The surface this binder covers is made mostly of beta strands, with arginines and an asparagine lying beside valines and tyrosines, and loops at the margins. It belongs to a DUF2845 domain-containing protein from an unclassified Pseudomonas, and the sequence used may be just one domain of that protein. The binder is a nanobody of 125 residues. All the structures and binding changes described here are a computational model's predictions, and none was observed in an experiment.

The target sequence: MKLNIWMIGVALMLAASGNDQASMRCASGLIDEGDTISAVVSRCGQPANRRVSAPAVNADGVQAYKSVTVEDWVYGPANGLYQYLRFIDGKLVSIRSARK

The starting nanobody: DVQLVESGGGLVNPGGSLRLSCAASGRTVSDYTTGWFRQAPGKEREFVVAIESDGSIWDAVSLEGRFTISRDNAKNTVYLQINSLRPEDTAVYYCASGEDSDDIPPPFEGLYDYWGQGTLVTVSS

Co-folded model of the target and the binder:
Amino acid sequence: MKLNIWMIGVALMLAASGNDQASMRCASGLIDEGDTISAVVSRCGQPANRRVSAPAVNADGVQAYKSVTVEDWVYGPANGLYQYLRFIDGKLVSIRSARK
Amino acid sequence: DVQLVESGGGLVNPGGSLRLSCAASGRTVSDYTTGWFRQAPGKEREFVVAIESDGSIWDAVSLEGRFTISRDNAKNTVYLQINSLRPEDTAVYYCASGEDSDDIPPPFEGLYDYWGQGTLVTVSS
Repeated sequence: MKLNIWMIGVALMLAASGNDQASMRCASGLIDEGDTISAVVSRCGQPANRRVSAPAVNADGVQAYKSVTVEDWVYGPANGLYQYLRFIDGKLVSIRSARK
Repeated sequence: DVQLVESGGGLVNPGGSLRLSCAASGRTVSDYTTGWFRQAPGKEREFVVAIESDGSIWDAVSLEGRFTISRDNAKNTVYLQINSLRPEDTAVYYCASGEDSDDIPPPFEGLYDYWGQGTLVTVSS
């Protein structure tokens, strides 16, 4: 019997693009979605890499309505695993792990 | 078809500054992510800094803000300004180009499908 389930390995493609998770273990404790930047730094230390961008602006140069500040941080590698964190207005909204 | 040519490397004294250039052809630098990487002798290549098409900048926190990326769209060129040079900054510096991605952030080499040949920066002691 041939297992065509491997051909529909869409779940494997999701795993290859990284794993979303609600919490992450750091050296000094857990961090969870909703935590502040300062709580994350306190528990995980500084990231290896970060992207800081200003809130979006519309065509006239004014901050777009309901625009937000986005920060993206990378931690790792630890055992070949990287952690990608996204903050919106200083709050952790997603944690994703991936291998490079 | 796509080419990236780094220039501006050389011998510099500690505490000095240097500007590297990455001249691109076959891609418009304002439409792509451009990253700078470096490889010191005997070490793995490491991320330095990148600029995405929208102008967002990624840095390496351990480099303490001494590395600044900019681009000149009229010349289709990306620059790396290196300040407060230290002997540890001695390396071959590479620029790289890749499409913007929500899944692969610029510090990851897998984002980039085109690489320059590198330019050597030597910081004397």

Residues are numbered straight along each chain, without an antibody numbering scheme. In the starting complex, the nanobody's CDR2 loop and nearby framework residue Val61 lay along the target segment from Pro47 to Arg51. Its CDR3 loop reached the target's Asn49, Val74, Tyr82, Tyr84, Arg96 and Lys100. Each round made one mutation in the incumbent, the best design up to that point, and compared the two.

Round one tried W58F, in CDR2, and the model judged the result far less likely to bind. The binder's Trp58 had rested against Arg50, Arg51, Asp72 and Val74 of the target. With phenylalanine there, the model could not place the nanobody with confidence, so there were no reliable new contacts to compare. Tryptophan's broad double ring is well suited to covering arginine side chains and a valine at once, and a single ring may have been too small for the job. The starting design remained the incumbent.

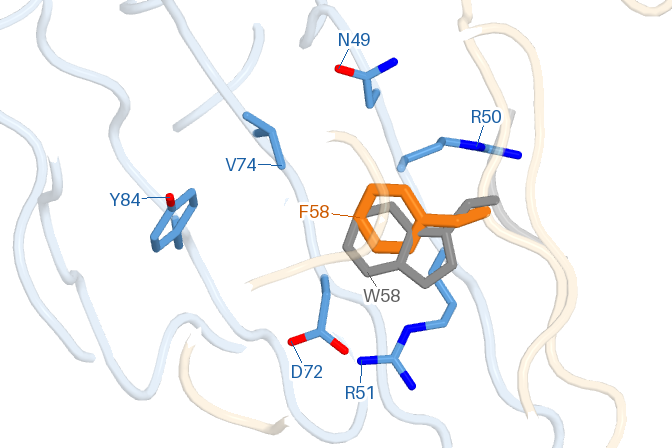
W58F, with the old side chain in gray, the new one in orange and target residues in blue, including Arg50, Arg51, Asp72 and Val74. Throughout, dashed lines are the polar contacts of just the one model drawn; a bond that most other predictions lack is treated as absent in the text.

Round two made L111F, in CDR3, and this design was more likely to bind, by the model. Neither the leucine nor the phenylalanine kept up any contact with the target. The gains appeared in CDR2, where the binder's Glu52 now packed against the target's Arg51, and the binder's Ser56 met the target's Ser53 and hydrogen-bonded to the backbone of Ala54. The larger ring may have helped settle the nanobody's own loops, though the contacts do not show how. L111F was carried forward.

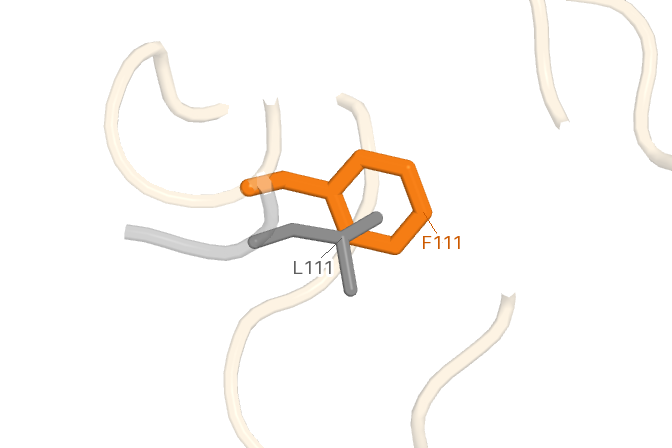
L111F, with no target residue near enough to be drawn.

G55S, in round three, left the nanobody about as likely to bind as before. Gly55 of CDR2 had only grazed the target's Ala54, and the serine had no lasting contact at all. There seems to have been little to lose at this edge of the interface, and the mutation was not kept.

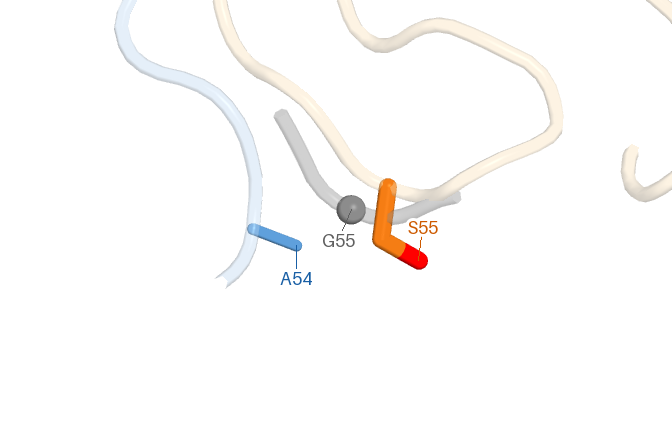
G55S beside the target's Ala54.

In round four, S56Q made binding less likely in the model's view. Ser56 of CDR2 had sat against the target's Arg51 and Ser53, with its hydrogen bond to the Ala54 backbone. Glutamine kept the packing but bonded to Ser53 instead, and a salt bridge between the binder's Asp54 and the target's Arg51 disappeared. The longer side chain probably disturbed the close fit of the loop around that arginine. Serine stayed.

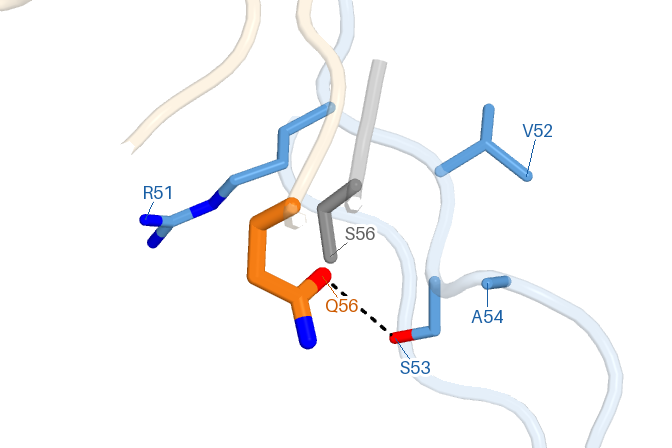
S56Q with the target's Arg51, Val52, Ser53 and Ala54.

Round five brought T34I, in CDR1, and the predicted chance of binding hardly moved. Neither threonine nor isoleucine engaged the target in a sustained way, so trading a hydroxyl for more hydrocarbon offered the interface nothing obvious. The incumbent held.

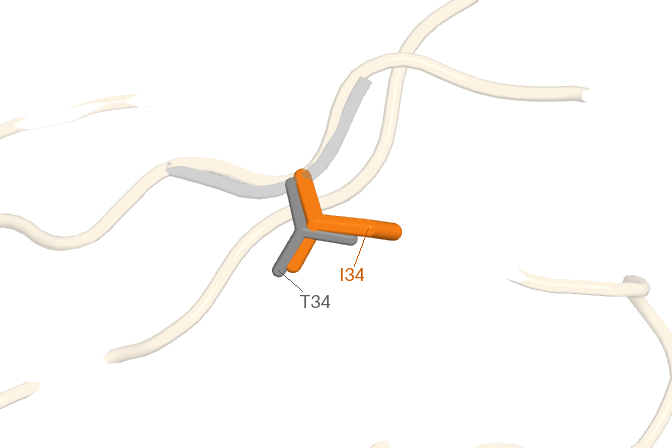
T34I, with no target residue close enough to appear.

With S56A in round six, the design was about as likely to bind as the incumbent. Alanine still lay against the target's Arg51 and Ser53, but it had no hydroxyl to offer the Ala54 backbone. That this cost nothing noticeable suggests that small size mattered more here than the hydrogen bond. The alanine was not adopted.

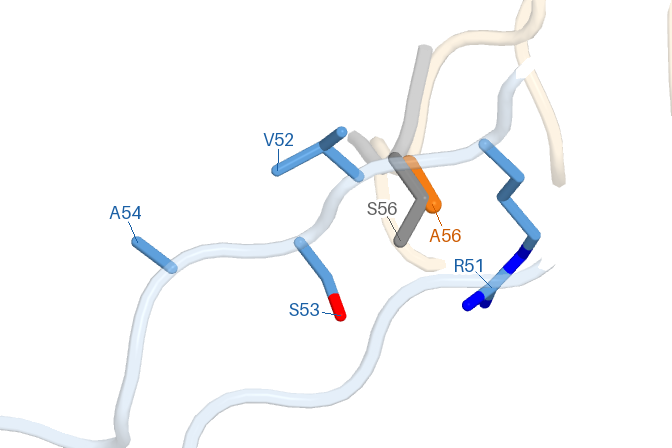
S56A next to target residues Arg51 through Ala54.

Round seven tested S56T, which came out far less likely to bind. Threonine also packed against Arg51 and Ser53 and lacked the bond to Ala54, but the losses spread further. The binder's Asp54 gave up its salt bridge to Arg51, its Ile57 lost a backbone hydrogen bond with the target's Val52, and its Val61 came away from the target's Asn49.

Since alanine had managed without the Ala54 bond, the likelier culprit was threonine's extra methyl group. It branches right beside the backbone, where it could push the loop out of line with the target strand. Glutamine is longer but unbranched at that point, which would fit its milder penalty. Ser56 was retained.

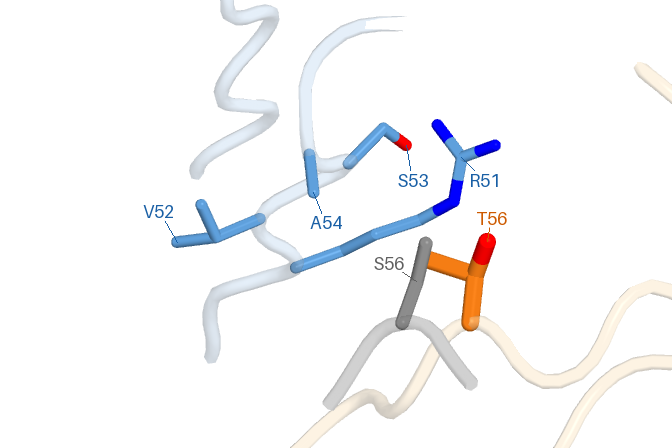
S56T and the target's Arg51, Val52, Ser53 and Ala54.

The model rated I57T, in round eight, neither more nor less likely to bind. Ile57 of CDR2 held the target's Val52 through a hydrogen bond between the two backbones, and threonine did the same. Elsewhere, the binder's Trp58 lost touch with the target's Asp72, and the binder's Asp59 lost a backbone hydrogen bond to Asn49, neither at any evident cost. The incumbent was unchanged.

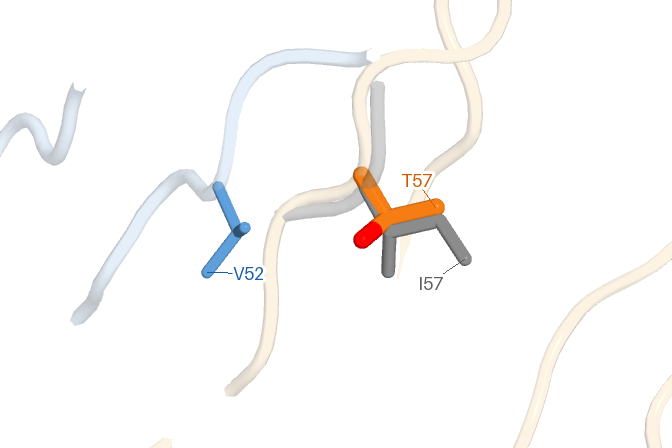
I57T alongside the target's Val52.

I57M followed in round nine, with much the same predicted likelihood of binding. The flexible, unbranched methionine preserved the backbone bond to the target's Val52 and added nothing new. It was set aside.

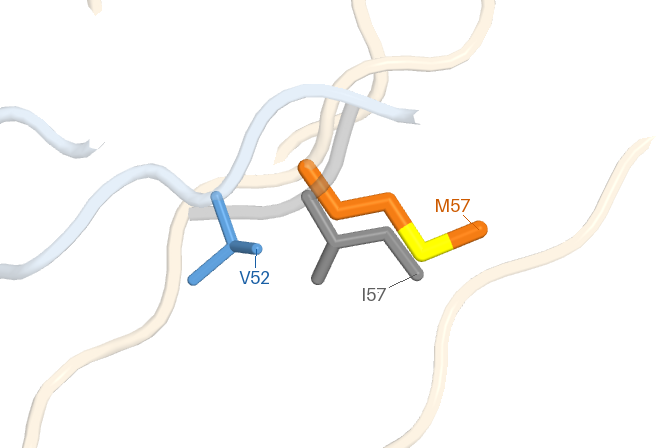
I57M near Val52 of the target.

Round ten's I57V also left the modelled odds of binding about level. Valine is a carbon shorter than isoleucine, and it made the same bond to the target's Val52. A contact formed by main-chain atoms can be supplied by many residues, which probably explains the tolerance at this position. Isoleucine remained.

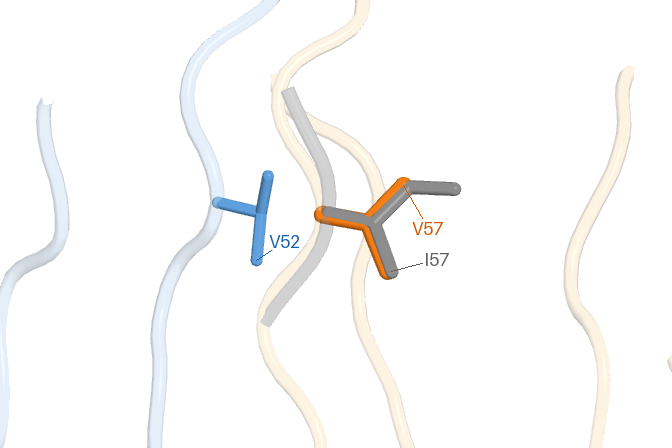
I57V with the target's Val52.

In round eleven, P107I in CDR3 made the nanobody more likely to bind, according to the model. Pro107 had packed against the target's Asn49, and isoleucine kept that contact while also reaching Val74. Its neighbors on the binder adjusted, with Phe108 leaving Val74 and Trp58 leaving Asp72. A branched hydrocarbon extends further than proline's compact ring and is a natural partner for valine, so it plausibly filled this spot better. The new incumbent carried P107I/L111F.

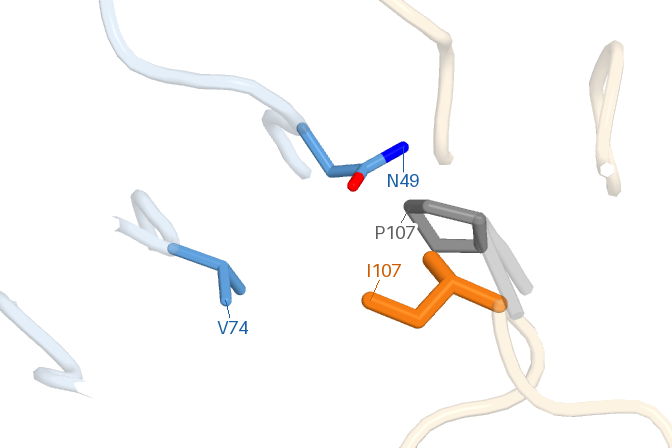
P107I with the target's Asn49 and Val74.

I57F, in round twelve, made no real difference to how likely binding was predicted to be. Phenylalanine maintained the backbone bond and also laid its ring against the target's Val52. That extra packing brought no clear benefit, and the mutation was dropped.

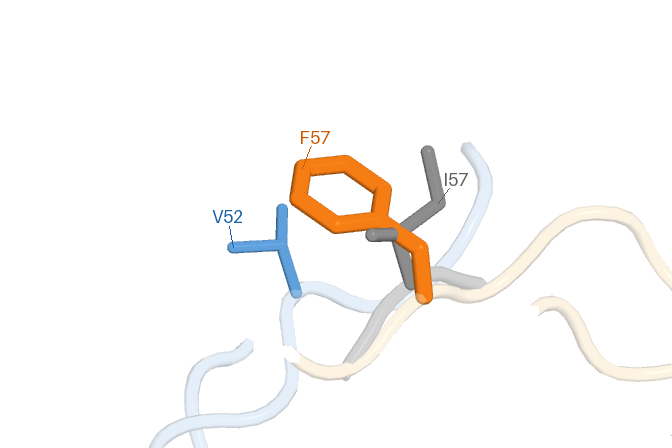
I57F beside the target's Val52.

Round thirteen tried I107N, and the model found it far less likely to bind. Where isoleucine had touched both Asn49 and Val74 of the target, asparagine stayed against Asn49 and hydrogen-bonded to it, but no longer reached Val74. Reach alone is unlikely to be the whole explanation, since proline had not touched Val74 either. More probably, a polar amide was costly to bury in a place that suited hydrocarbon, and the new bond did not repay that cost. Ile107 stayed.

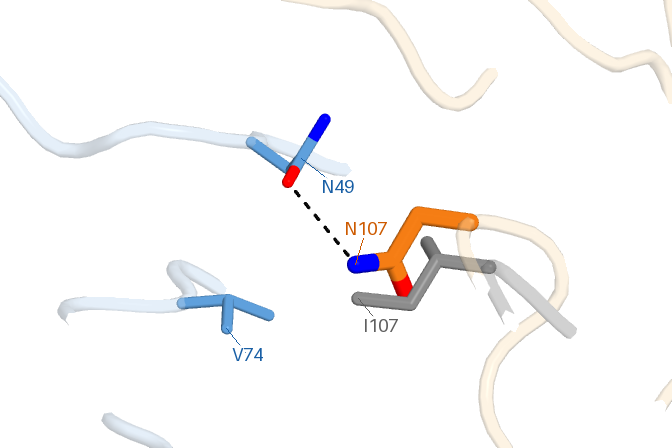
I107N with Asn49 and Val74 of the target.

After D59F in round fourteen, the design was roughly as likely to bind as the incumbent. Asp59 of CDR2 had formed a salt bridge with the target's Arg50, along with backbone hydrogen bonds to Arg50 and Asn49. Phenylalanine kept only the backbone bond to Arg50, but it packed against Arg50 and Val52, and the binder's Glu64 took up a salt bridge with that same arginine. The new packing and the substitute acid may have offset what was lost. Aspartate was retained.

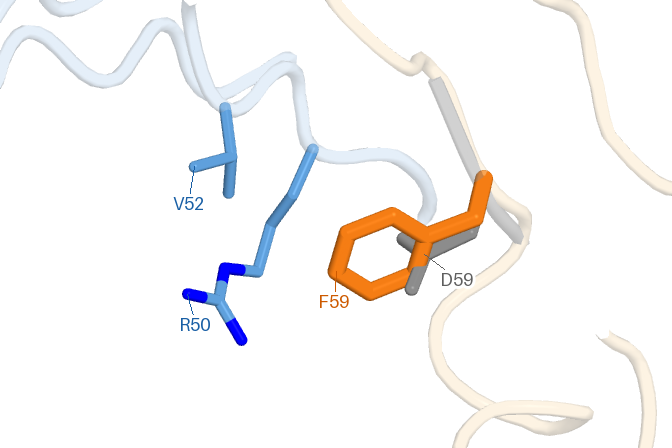
D59F with the target's Arg50 and Val52.

Round fifteen returned to I57V, now with Ile107 present, and the predicted likelihood of binding again held steady. The backbone bond to the target's Val52 survived as it had before, and the incumbent stood.

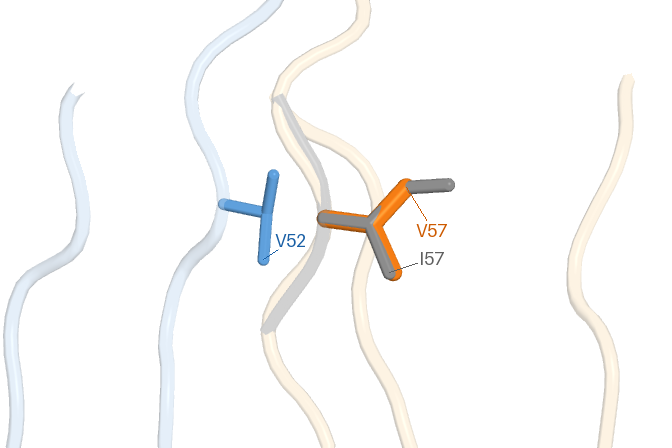
I57V shown with Val52 of the target.

D102F, in round sixteen, was about as likely to bind as the incumbent, by the model. Asp102 of CDR3 had made a backbone hydrogen bond to the target's Arg96 in the starting complex, but by this stage it had no persistent contact, and the phenylalanine found none either. Even an exchange of charge for an aromatic ring counted for little here, and it was not kept.

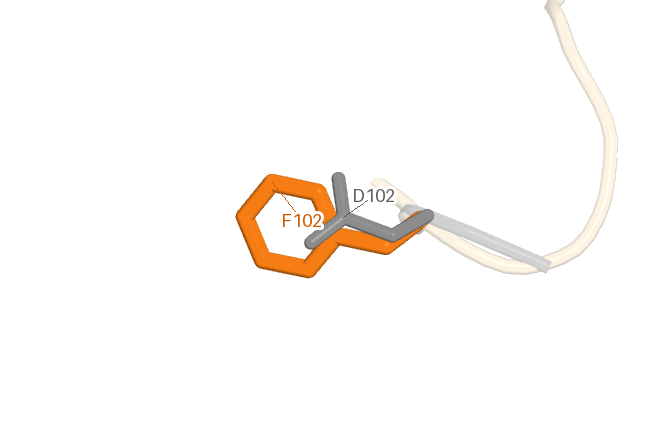
D102F, with no target residue within drawing range.

The best design overall was P107I/L111F. The model judged it far more likely to bind than the starting nanobody and was confident in its interface.

The final sequence: DVQLVESGGGLVNPGGSLRLSCAASGRTVSDYTTGWFRQAPGKEREFVVAIESDGSIWDAVSLEGRFTISRDNAKNTVYLQINSLRPEDTAVYYCASGEDSDDIPPIFEGFYDYWGQGTLVTVSS

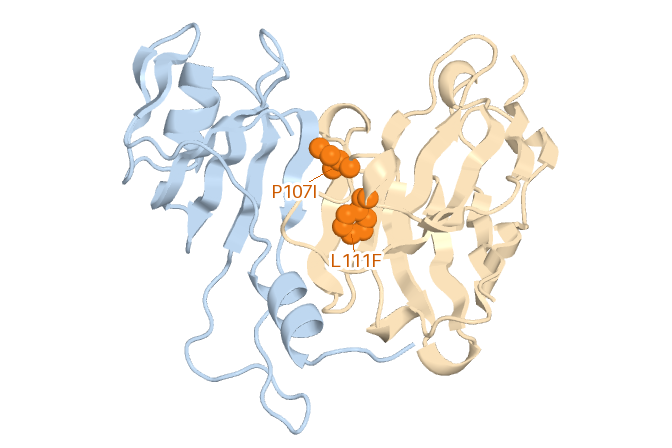
The whole final complex, with the target in pale blue, the binder in pale orange and the side chains changed by P107I/L111F as orange spheres.

For this target, the predictions favor a binder that pairs backbone to backbone with the strand from Ala48 to Val52, here through binder residues Val61, Asp59 and Ile57. The side chain was flexible in identity at 57, and either aspartate or phenylalanine served at 59, in both cases with a binder acid on the target's Arg50. Position 58 was more demanding, with tryptophan strongly preferred to phenylalanine over the target's Asn49, Arg50, Arg51 and Val74. Position 56 called for serine or alanine, and the longer glutamine and especially the branched threonine are best avoided there.

In CDR3, the predictions favor a hydrophobic side chain such as isoleucine at 107, against the target's Asn49 and Val74, and argue strongly against asparagine. They also prefer phenylalanine to leucine at 111, although it makes no steady contact with the target. The rest of the modelled interface was never varied: the binder's Glu52 paired with the target's Arg51, Pro105 lay on Tyr84, and Phe108 met Tyr82 and Lys100. The substitutions tried at binder positions 34, 55 and 102 offered no predicted gain.